# A nanobody against isopentenyl-diphosphate Delta-isomerase

Target, isopentenyl-diphosphate Delta-isomerase from Pseudomonadota: MIEVVLVDRQDKPLGRMEKLAAHREGCLHRALSVYLFNARGELLLQRRAAGKYHAGGQWSNTCCSHPLPGEAIEQAATRRLQEEMGMQCALDPLMTLYYRVDVGQGLTEHELTRVFVGRSEQNPQMNLAEVDAFVWRTPEQILQHMAQQPNDYTPWFRLCLPQVLQHLAAHPG

Starting nanobody (VHH): QLQLVESGGGLVQAGGSMRLSCAASRNDDIVTSGWHRQAPGKQRELVAKINGQQTKYADSVKGRFTISRDNTKNTVYLQMNSLKVEDTAVYYCAARTFYSSGDYWGQGTQVTVSS

The predicted pose of the binder on its target:
């Protein structure tokens, strides 16, 4: 079974727990989030496969996942981007975000997530067990659609996207 | 509203070939297109789908059926070769757009494979 790293709010490791159990109990755990942009400023979205145990069929940022115990977070982001989307590109750390959101079916995402940004002009080669569609859309298009149809998007993406965009605007270099 | 119209169904002998077409009424940022089928007394099942250039097929049709898409005509095709009596079903075109929360479906086209 896959395990996640339990952490406190300062990202100090506290232990490890089986992934589904951590989500059932709402335990704070370490996560990663990838946002890939192309030269037109479009963000690569994934639509989560229907068979995923939560948030199936919803749009989200390029990749969300967890490091394994003992795995460096940069290596985890690269590995999971490859596994979910069949993509490799340089990933730059941007920020760390905290959230606690209910995601249905008695599950909670309670995460301290390291956000990475990257650039790519290539379309993904999706792992269809995990991802069922992709699109490239500008943040403006995404925010407009999200305002009208918030339930088309994962709760964590709705919460995090504005914060990521604000950070990018404040640190353009 | 996006409308899907299937064509190309009918009666065919086992071992034969048939091509189904699904024309979309307009380009609404379709991200996924596919074909499903429902045989008498059975649940509707996925036959093939296409996302960009990636395809997925049911095991029962691999090597015999090919899905393809012509973006200039907003049309998705299902080429069916080496047809078997077990392929007899109503075939439904499906599509999903970026803006939709669910699938759009065609009315279905009957395919009957005689022995």
């Amino acid at each position: 079974m896959i395990e996640v790293v339990l952490v406190d709010r300062q990202d100090k490791p506290l232990g490890r727990m089986e992934k589904l159990a951590a989500h059932r109990e709402g335990c704070l755990h370490r996560a990663l989030s990838v946002y890939l942009f192309n030269a037109r400023g479009e963000l690569l979205l994934q639509r989560r496969a229907a068979g995923k145990y939560h948030a199936g069929g919803q749009w989200s940022n390029t990749c969300c996942s967890h490091p394994l115990p003992g795995e460096a977070i940069e290596q985890a982001a690269t590995r999971r981007l490859q596994e979910e989307m069949g993509m490799q590109c340089a990933l730059d750390p941007l920020m760390t975000l905290y959230y606690r959101v209910d995601v249905g079916q008695g599950l909670t995402e309670h995460e301290l997530t390291r956000v990475f940004v990257g650039r790519s002009e290539q379309n993904p080669q999706m792992n269809l067990a995990e991802v069922d569609a992709f699109v490239w859309r500008t943040p403006e298009q995404i925010l407009q659609h999200m305002a009208q149809q918030p339930n088309d998007y994962t709760p964590w993406f709705r919460l995090c996207l504005p914060q990521v965009l604000q950070h990018l605007a404040a640190h353009p270099g | 509203q996006l409308q899907l119209v299937e064509s190309g169904g009918g009666l065919v002998q086992a071992g034969g070939s048939m091509r189904l077409s699904c024309a979309a009424s307009r380009n609404d940022d379709i991200v996924t297109s596919g074909w499903h089928r429902q045989a008498p007394g059975k649940q509707r099942e996925l036959v093939a789908k296409i996302n960009g250039q990636q395809t997925k097929y049911a095991d029962s049709v691999k090597g015999r059926f090919t899905i393809s898409r012509d973006n200039t005509k907003n049309t998705v095709y299902l080429q069916m070769n080496s047809l078997k009596v077990e392929d007899t079903a109503v075939y439904y075109c499906a599509a999903r757009t970026f803006y939709s929360s669910g699938d759009y479906w065609g009315q279905g086209t009957q395919v009957t494979v005689s022995s």

All structures and outcomes here were computed, and none was tested experimentally. Numbering runs sequentially along each chain, without an antibody scheme.

## The site

In the starting model, the binder's CDR1 placed Val31 against target Trp59, Ala133 and Val135, while its Asp29 formed a salt bridge with target Arg137. In CDR2, Asn51 and Gln54 met the target loop around Met126. In CDR3, Arg96 lay beside target Arg47, Tyr99 rested on target His145, and Phe98 sat among target Leu45, Trp59, Val135, Arg137 and His145.

Each step applied script-chosen swaps to the template, meaning the best design up to that point.

## CDR2 and the His145 contact

Step 1. I'd call Q53D a predicted winner for binding the target. Binder Gln53 had no steady partner, and the aspartate only grazed target Asn123 and Gln125. A carboxylate can accept hydrogen bonds from such amides, but contacts this faint did not explain the gain. Asp53 entered the template.

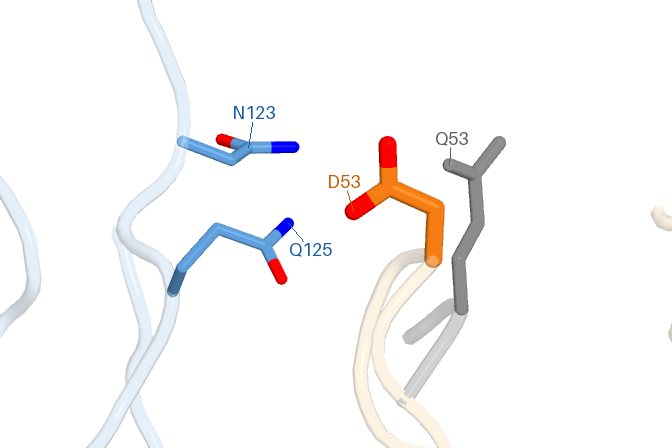
Q53D beside target Asn123 and Gln125, with the old side chain gray, the new one orange and target residues blue. Here and below, any dashes link polar atoms that lie close in one sampled model; some don't hold up in repeat predictions, and the text doesn't count them.

Step 2. Predicted binding after Q54N was on par with that of the template, which stayed unchanged. Like glutamine, asparagine lay against target Gln125 and Met126 and hydrogen-bonded to the Met126 backbone. The shorter amide apparently did the same job, and an extra bond to the target's Pro124 backbone brought no net benefit.

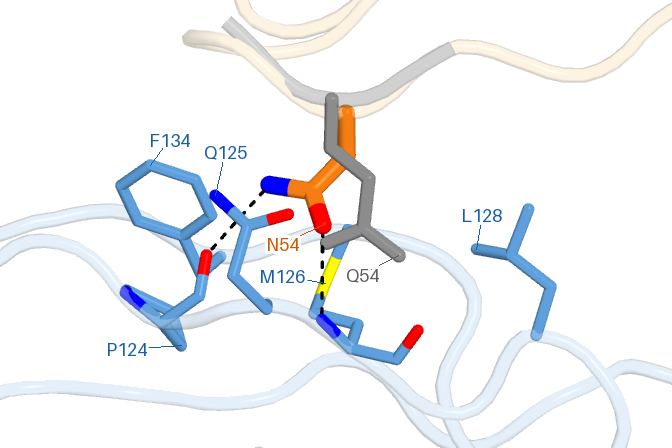
Q54N with target Pro124, Gln125 and Met126.

Step 3. Y99L left the nanobody a weaker predicted binder. Both tyrosine and leucine rested on target His145, so the contacts gave no clear reason for the loss.

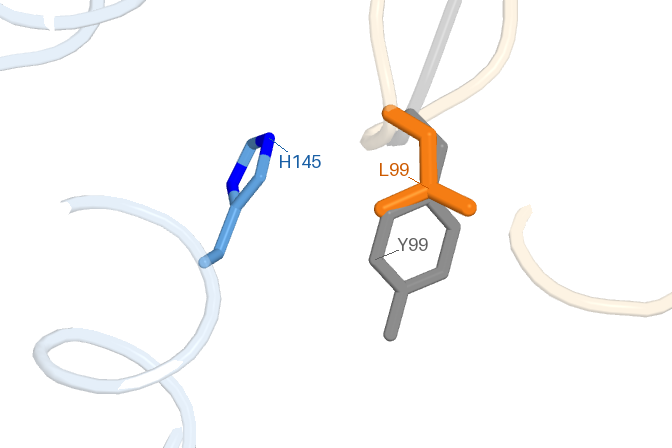
Y99L next to target His145.

Step 4. Q54T in CDR2 was predicted to disfavor binding. Threonine touched target Met126 and Leu128 but gave up the Gln125 contact and the hydrogen bond to the Met126 backbone. Its short, branched side chain may have been unable to put a polar group where the amide had been.

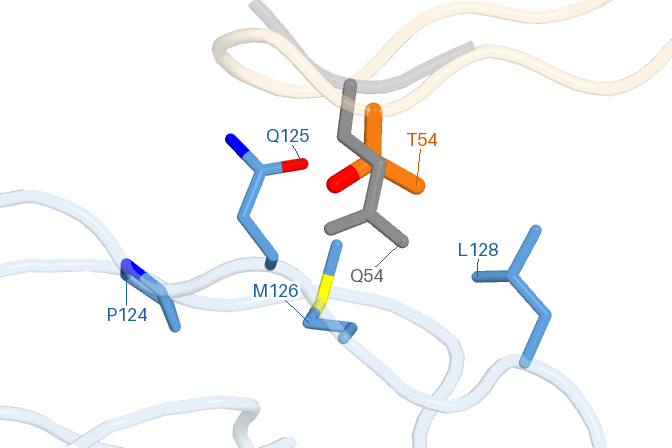
Q54T with target Gln125, Met126 and Leu128.

Step 5. I'd call G52L a loser for predicted binding. Leucine settled against target Phe134, which glycine had only skimmed, so added contact was not enough. Glycine allows backbone angles that other residues resist, and the binder's loop may have needed that freedom.

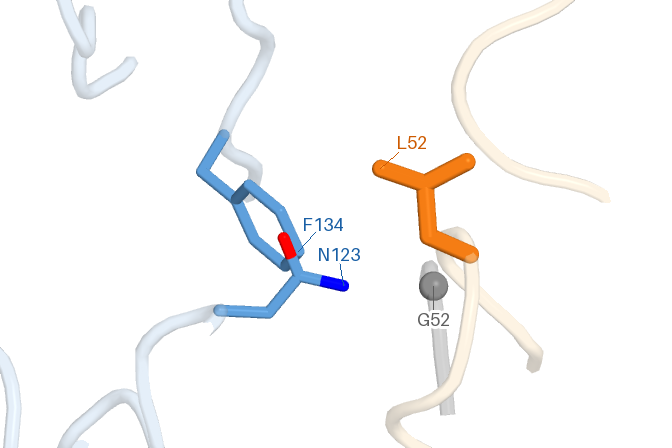
G52L near target Asn123 and Phe134.

Step 6. Computed binding after Q54S was far worse than the template's. Serine kept the hydrogen bond to the target's Met126 backbone but no longer lay against Gln125 or Met126. Taken with asparagine and threonine, this suggested that binder position 54 needed both the bond and the close fit in this template.

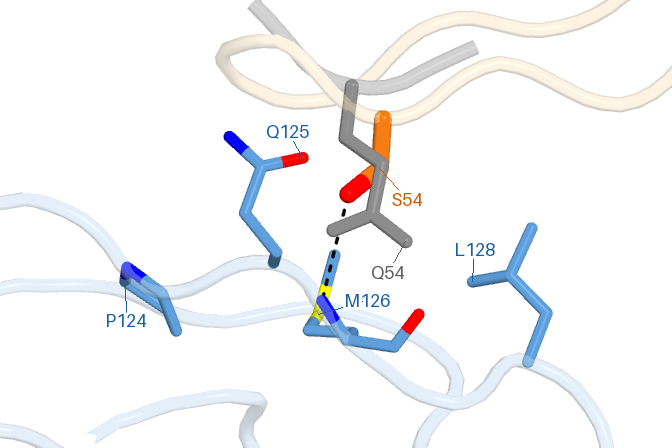
Q54S beside the target loop holding Gln125 and Met126.

## Around target Arg47, Trp59 and Asp152

Step 7. R96I/Y99T made the nanobody a stronger predicted binder, and both swaps were kept. Binder Arg96 had held its positive charge close to target Arg47, whereas isoleucine kept the contact without the charge. Binder Thr99 took over the tyrosine's contact with target His145. Relief of repulsion was a plausible cause, but neither swap was tried alone.

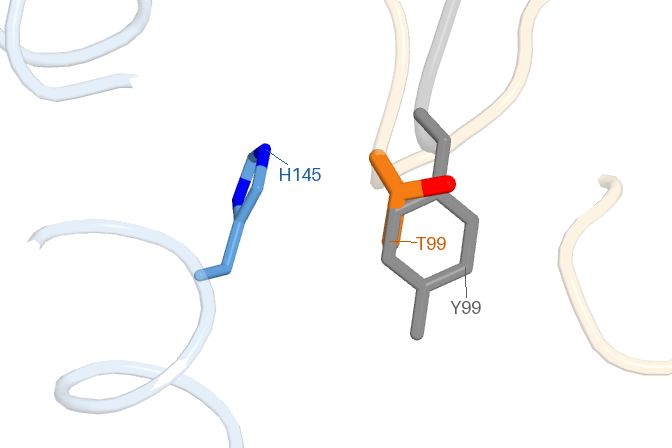
Y99T beside target His145.

Step 8. V31S/N51S, spanning CDR1 and CDR2, strongly disfavored binding in the model. Binder Val31 had covered target Trp59 and Val135, while binder Asn51 had touched target Met126 and Phe134 and bonded to the Phe134 backbone. The new Ser31 bonded to that backbone instead, and Ser51 made only glancing contacts. Gains elsewhere, including a salt bridge from binder Asp29 to target Arg137, did not compensate. The small serines probably left hydrophobic surface uncovered, though their effects could not be separated.

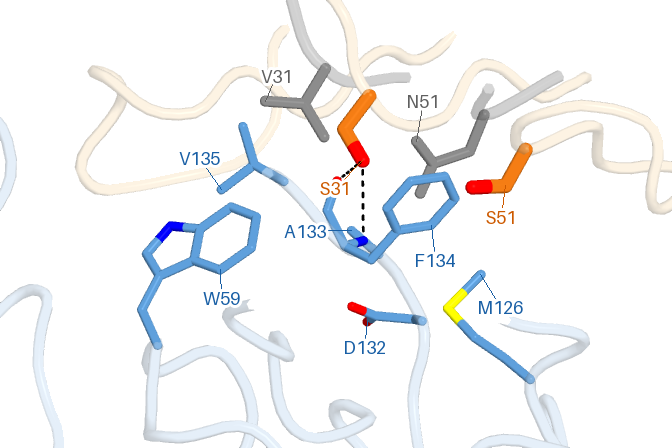
V31S/N51S with target Trp59, Met126, Phe134 and Val135.

Step 9. I'd call F98L a heavy loser for predicted binding. Binder Phe98 had spanned target Leu45, Trp59, Val135, Arg137 and His145, with its backbone hydrogen-bonded to His145. Leucine reached only Trp59, and its backbone bonded there instead. The pocket seemed to need the breadth of a ring as well as hydrophobicity.

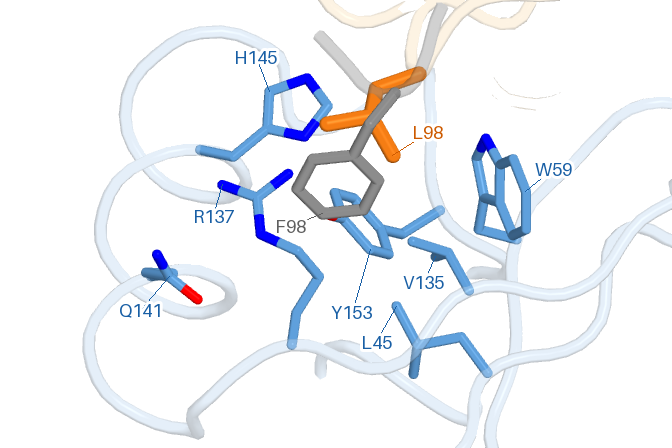
F98L among target Leu45, Trp59, Val135, Arg137 and His145.

Step 10. Modelled binding after S101R matched that of the template, so serine stayed. Where serine had brushed target Asp152, arginine lay against it, formed a salt bridge and bonded to the target's Asn151 backbone. The cost of ordering and desolvating a long, charged side chain may have cancelled those gains.

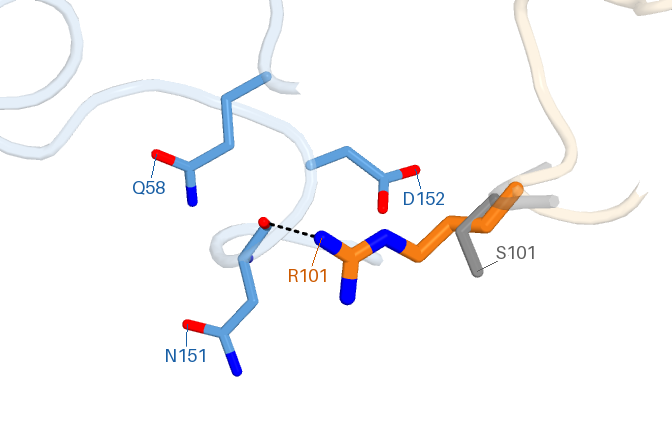
S101R with target Asn151 and Asp152.

Step 11. F98Q left the nanobody a far weaker predicted binder. The complex could not be modelled reliably, so no contacts could be assigned to the glutamine. A polar amide was presumably a poor substitute for a ring among target Leu45, Trp59 and Val135.

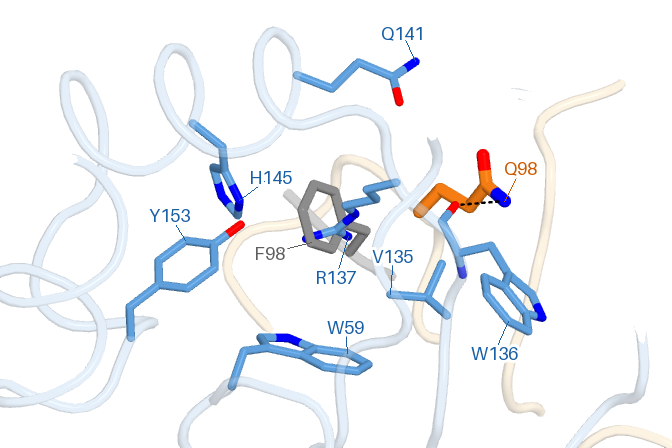
F98Q with target Trp59, Val135, Arg137 and His145.

## The Met126 loop and the CDR3 contacts

Step 12. K56Y in CDR2 was predicted to favor binding and joined the template. Lysine had touched only target Leu128, while tyrosine lay against both Met126 and Leu128 and hydrogen-bonded to the Met126 backbone. A ring with a polar tip likely suited this mix of greasy side chains and available backbone.

Neighboring contacts shifted too. Binder Gln54 left target Gln125 and Met126 for Phe134, binder Lys49 bonded to the target's Asp132 backbone, and binder Asp53 bonded to target Asn123.

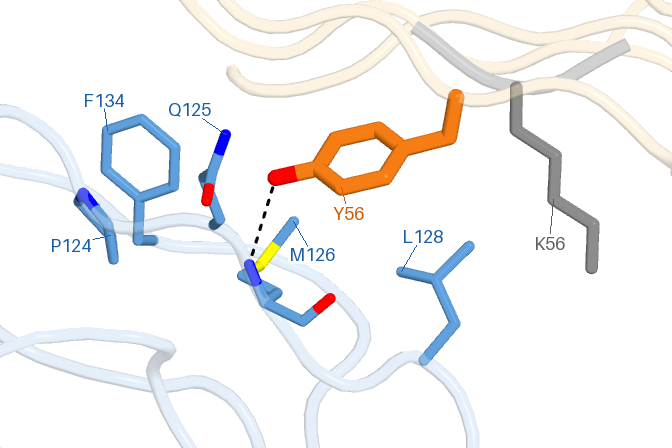
K56Y with target Met126, Leu128 and Phe134.

Step 13. I'd call Q54V neutral for predicted binding, and it was not kept. Valine leaned on target Phe134 just as glutamine now did. Similarly shaped threonine had hurt earlier, so position 54 had probably become more tolerant once binder Tyr56 took over the bond to target Met126.

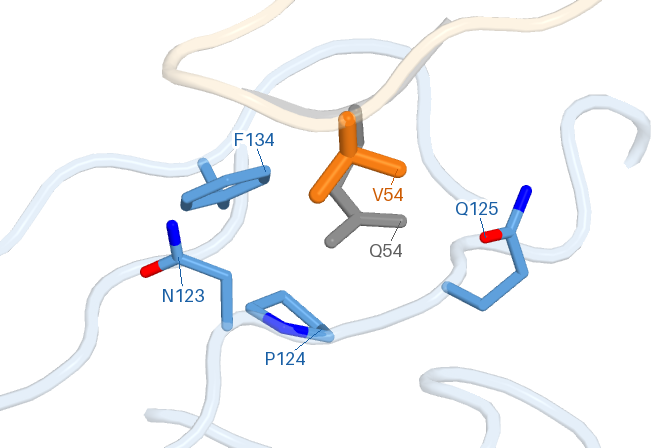
Q54V near target Asn123, Pro124 and Phe134.

Step 14. Predicted binding after Y56Q/F98L was worse than the template's. Binder Gln56 kept the backbone bond and the contact with target Leu128 but no longer covered Met126. Binder Leu98 reached target Trp59, Arg137 and His145 but missed Leu45 and Val135, and binder Val31 also lost target Val135. Both swaps shed hydrophobic contact, although F98L had already hurt alone and the share due to Y56Q remained unknown.

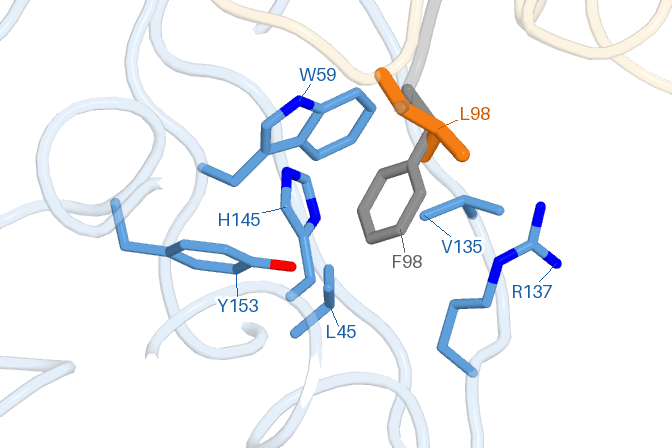
F98L with target Leu45, Trp59, Val135, Arg137 and His145.

Step 15. Q54K/S101E left the nanobody an equally good predicted binder, and the template stood. Binder Lys54 added target Asn123 and Pro124 to the Phe134 contact. Binder Glu101 scarcely met the like-charged target Asp152, against which serine had rested in this template. Either both positions were tolerant or the effects offset each other.

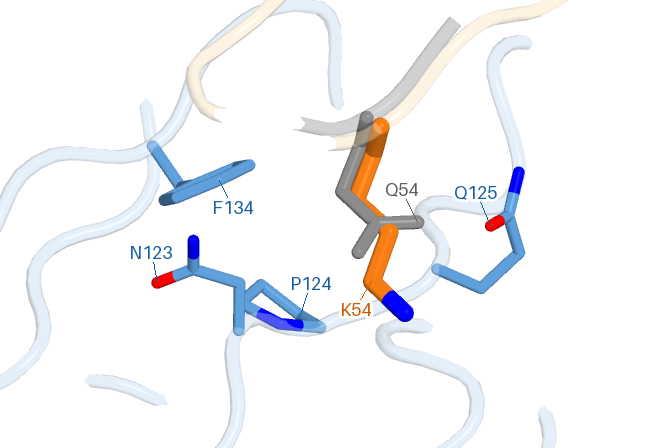
Q54K beside target Asn123, Pro124 and Phe134.

Step 16. D53S/Y56N within CDR2 strongly disfavored computed binding. Binder Ser53 lost the hydrogen bond to target Asn123. Binder Asn56 still touched target Leu128 but neither covered Met126 nor bonded to its backbone. The shorter side chains probably loosened the hold on this loop, though neither swap was isolated.

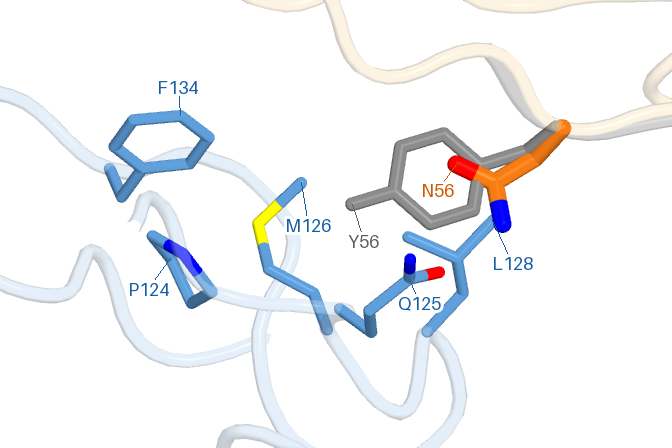
Y56N with target Met126 and Leu128.

Step 17. I'd call S100G neutral for modelled binding, so the template kept serine. Both residues made only passing contact with target Asp152, suggesting that the hydroxyl contributed little.

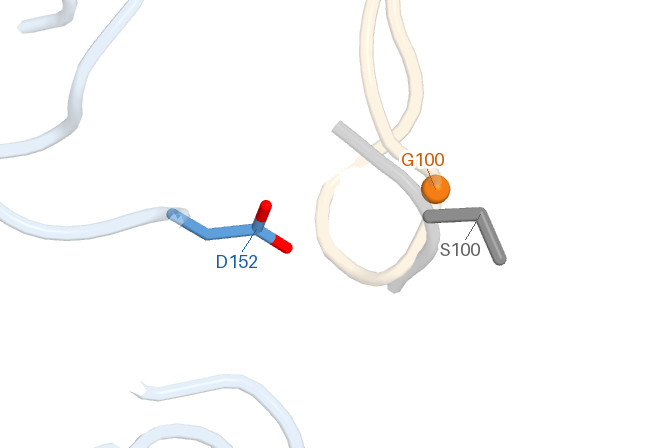
S100G near target Asp152.

Step 18. Predicted binding after D53G/I96S was level with that of the template, which was retained. Binder Gly53 lost the bond to target Asn123, but the backbones of binder Gly52 and Thr55 bonded to target Asn123 and Gln125, respectively. Binder Ser96 traded isoleucine's contacts with target Arg47, Asp132 and Ala133 for a hydrogen bond to Arg47, and binder Asp103 lost its salt bridge to that arginine. The new bonds may have balanced the losses.

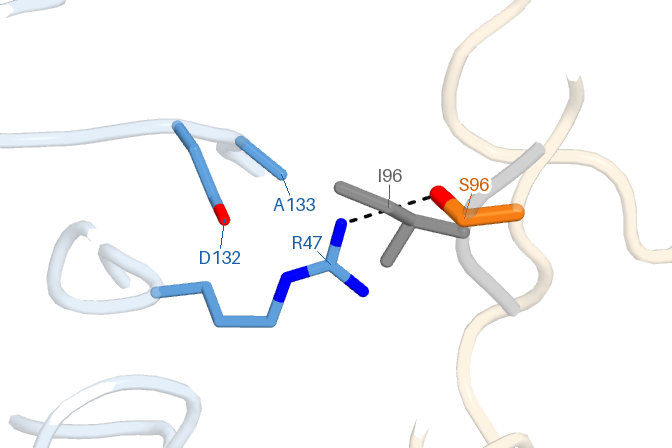
I96S with target Arg47, Asp132 and Ala133.

## The whole interface

The best design was the template made in step 12, carrying Q53D/K56Y/R96I/Y99T. Its predicted binding was far better than that of the start, and its interface was modelled with confidence.

Final sequence: QLQLVESGGGLVQAGGSMRLSCAASRNDDIVTSGWHRQAPGKQRELVAKINGDQTYYADSVKGRFTISRDNTKNTVYLQMNSLKVEDTAVYYCAAITFTSSGDYWGQGTQVTVSS

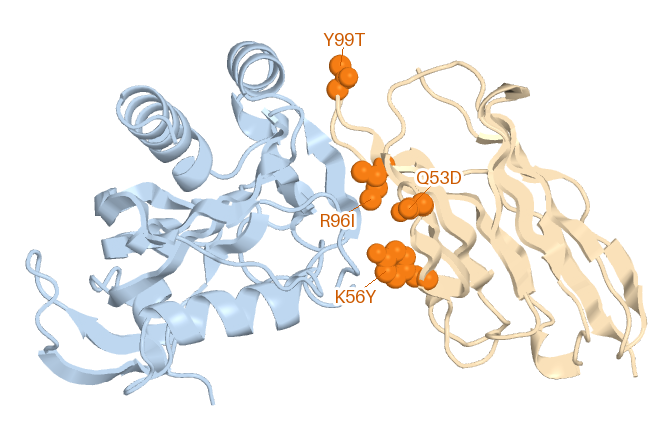
The final complex, with the target pale blue, the binder pale orange and side chains that differ from the start as orange spheres.

The predictions favored two aromatic anchors on the binder: phenylalanine at 98, filling the target pocket around Trp59 and Val135, and tyrosine at 56, covering target Met126 and Leu128 while bonding to the loop's backbone. They also favored keeping binder Val31 and Asn51 as a pair, one hydrophobic beside target Trp59 and the other an amide at the target's Phe134 backbone. An uncharged binder residue at 96, facing target Arg47, did well together with threonine at 99. Aspartate improved on glutamine at binder position 53, though glycine was tolerated there alongside I96S.

The binder swaps to avoid, by these predictions, were leucine or glutamine at 98, leucine at 52 or 99, serines at both 31 and 51, and D53S/Y56N. Position 54 preferred an amide until Tyr56 was present, after which it accepted other side chains. The changes tried at 100 and 101 made little difference, even when one added a salt bridge.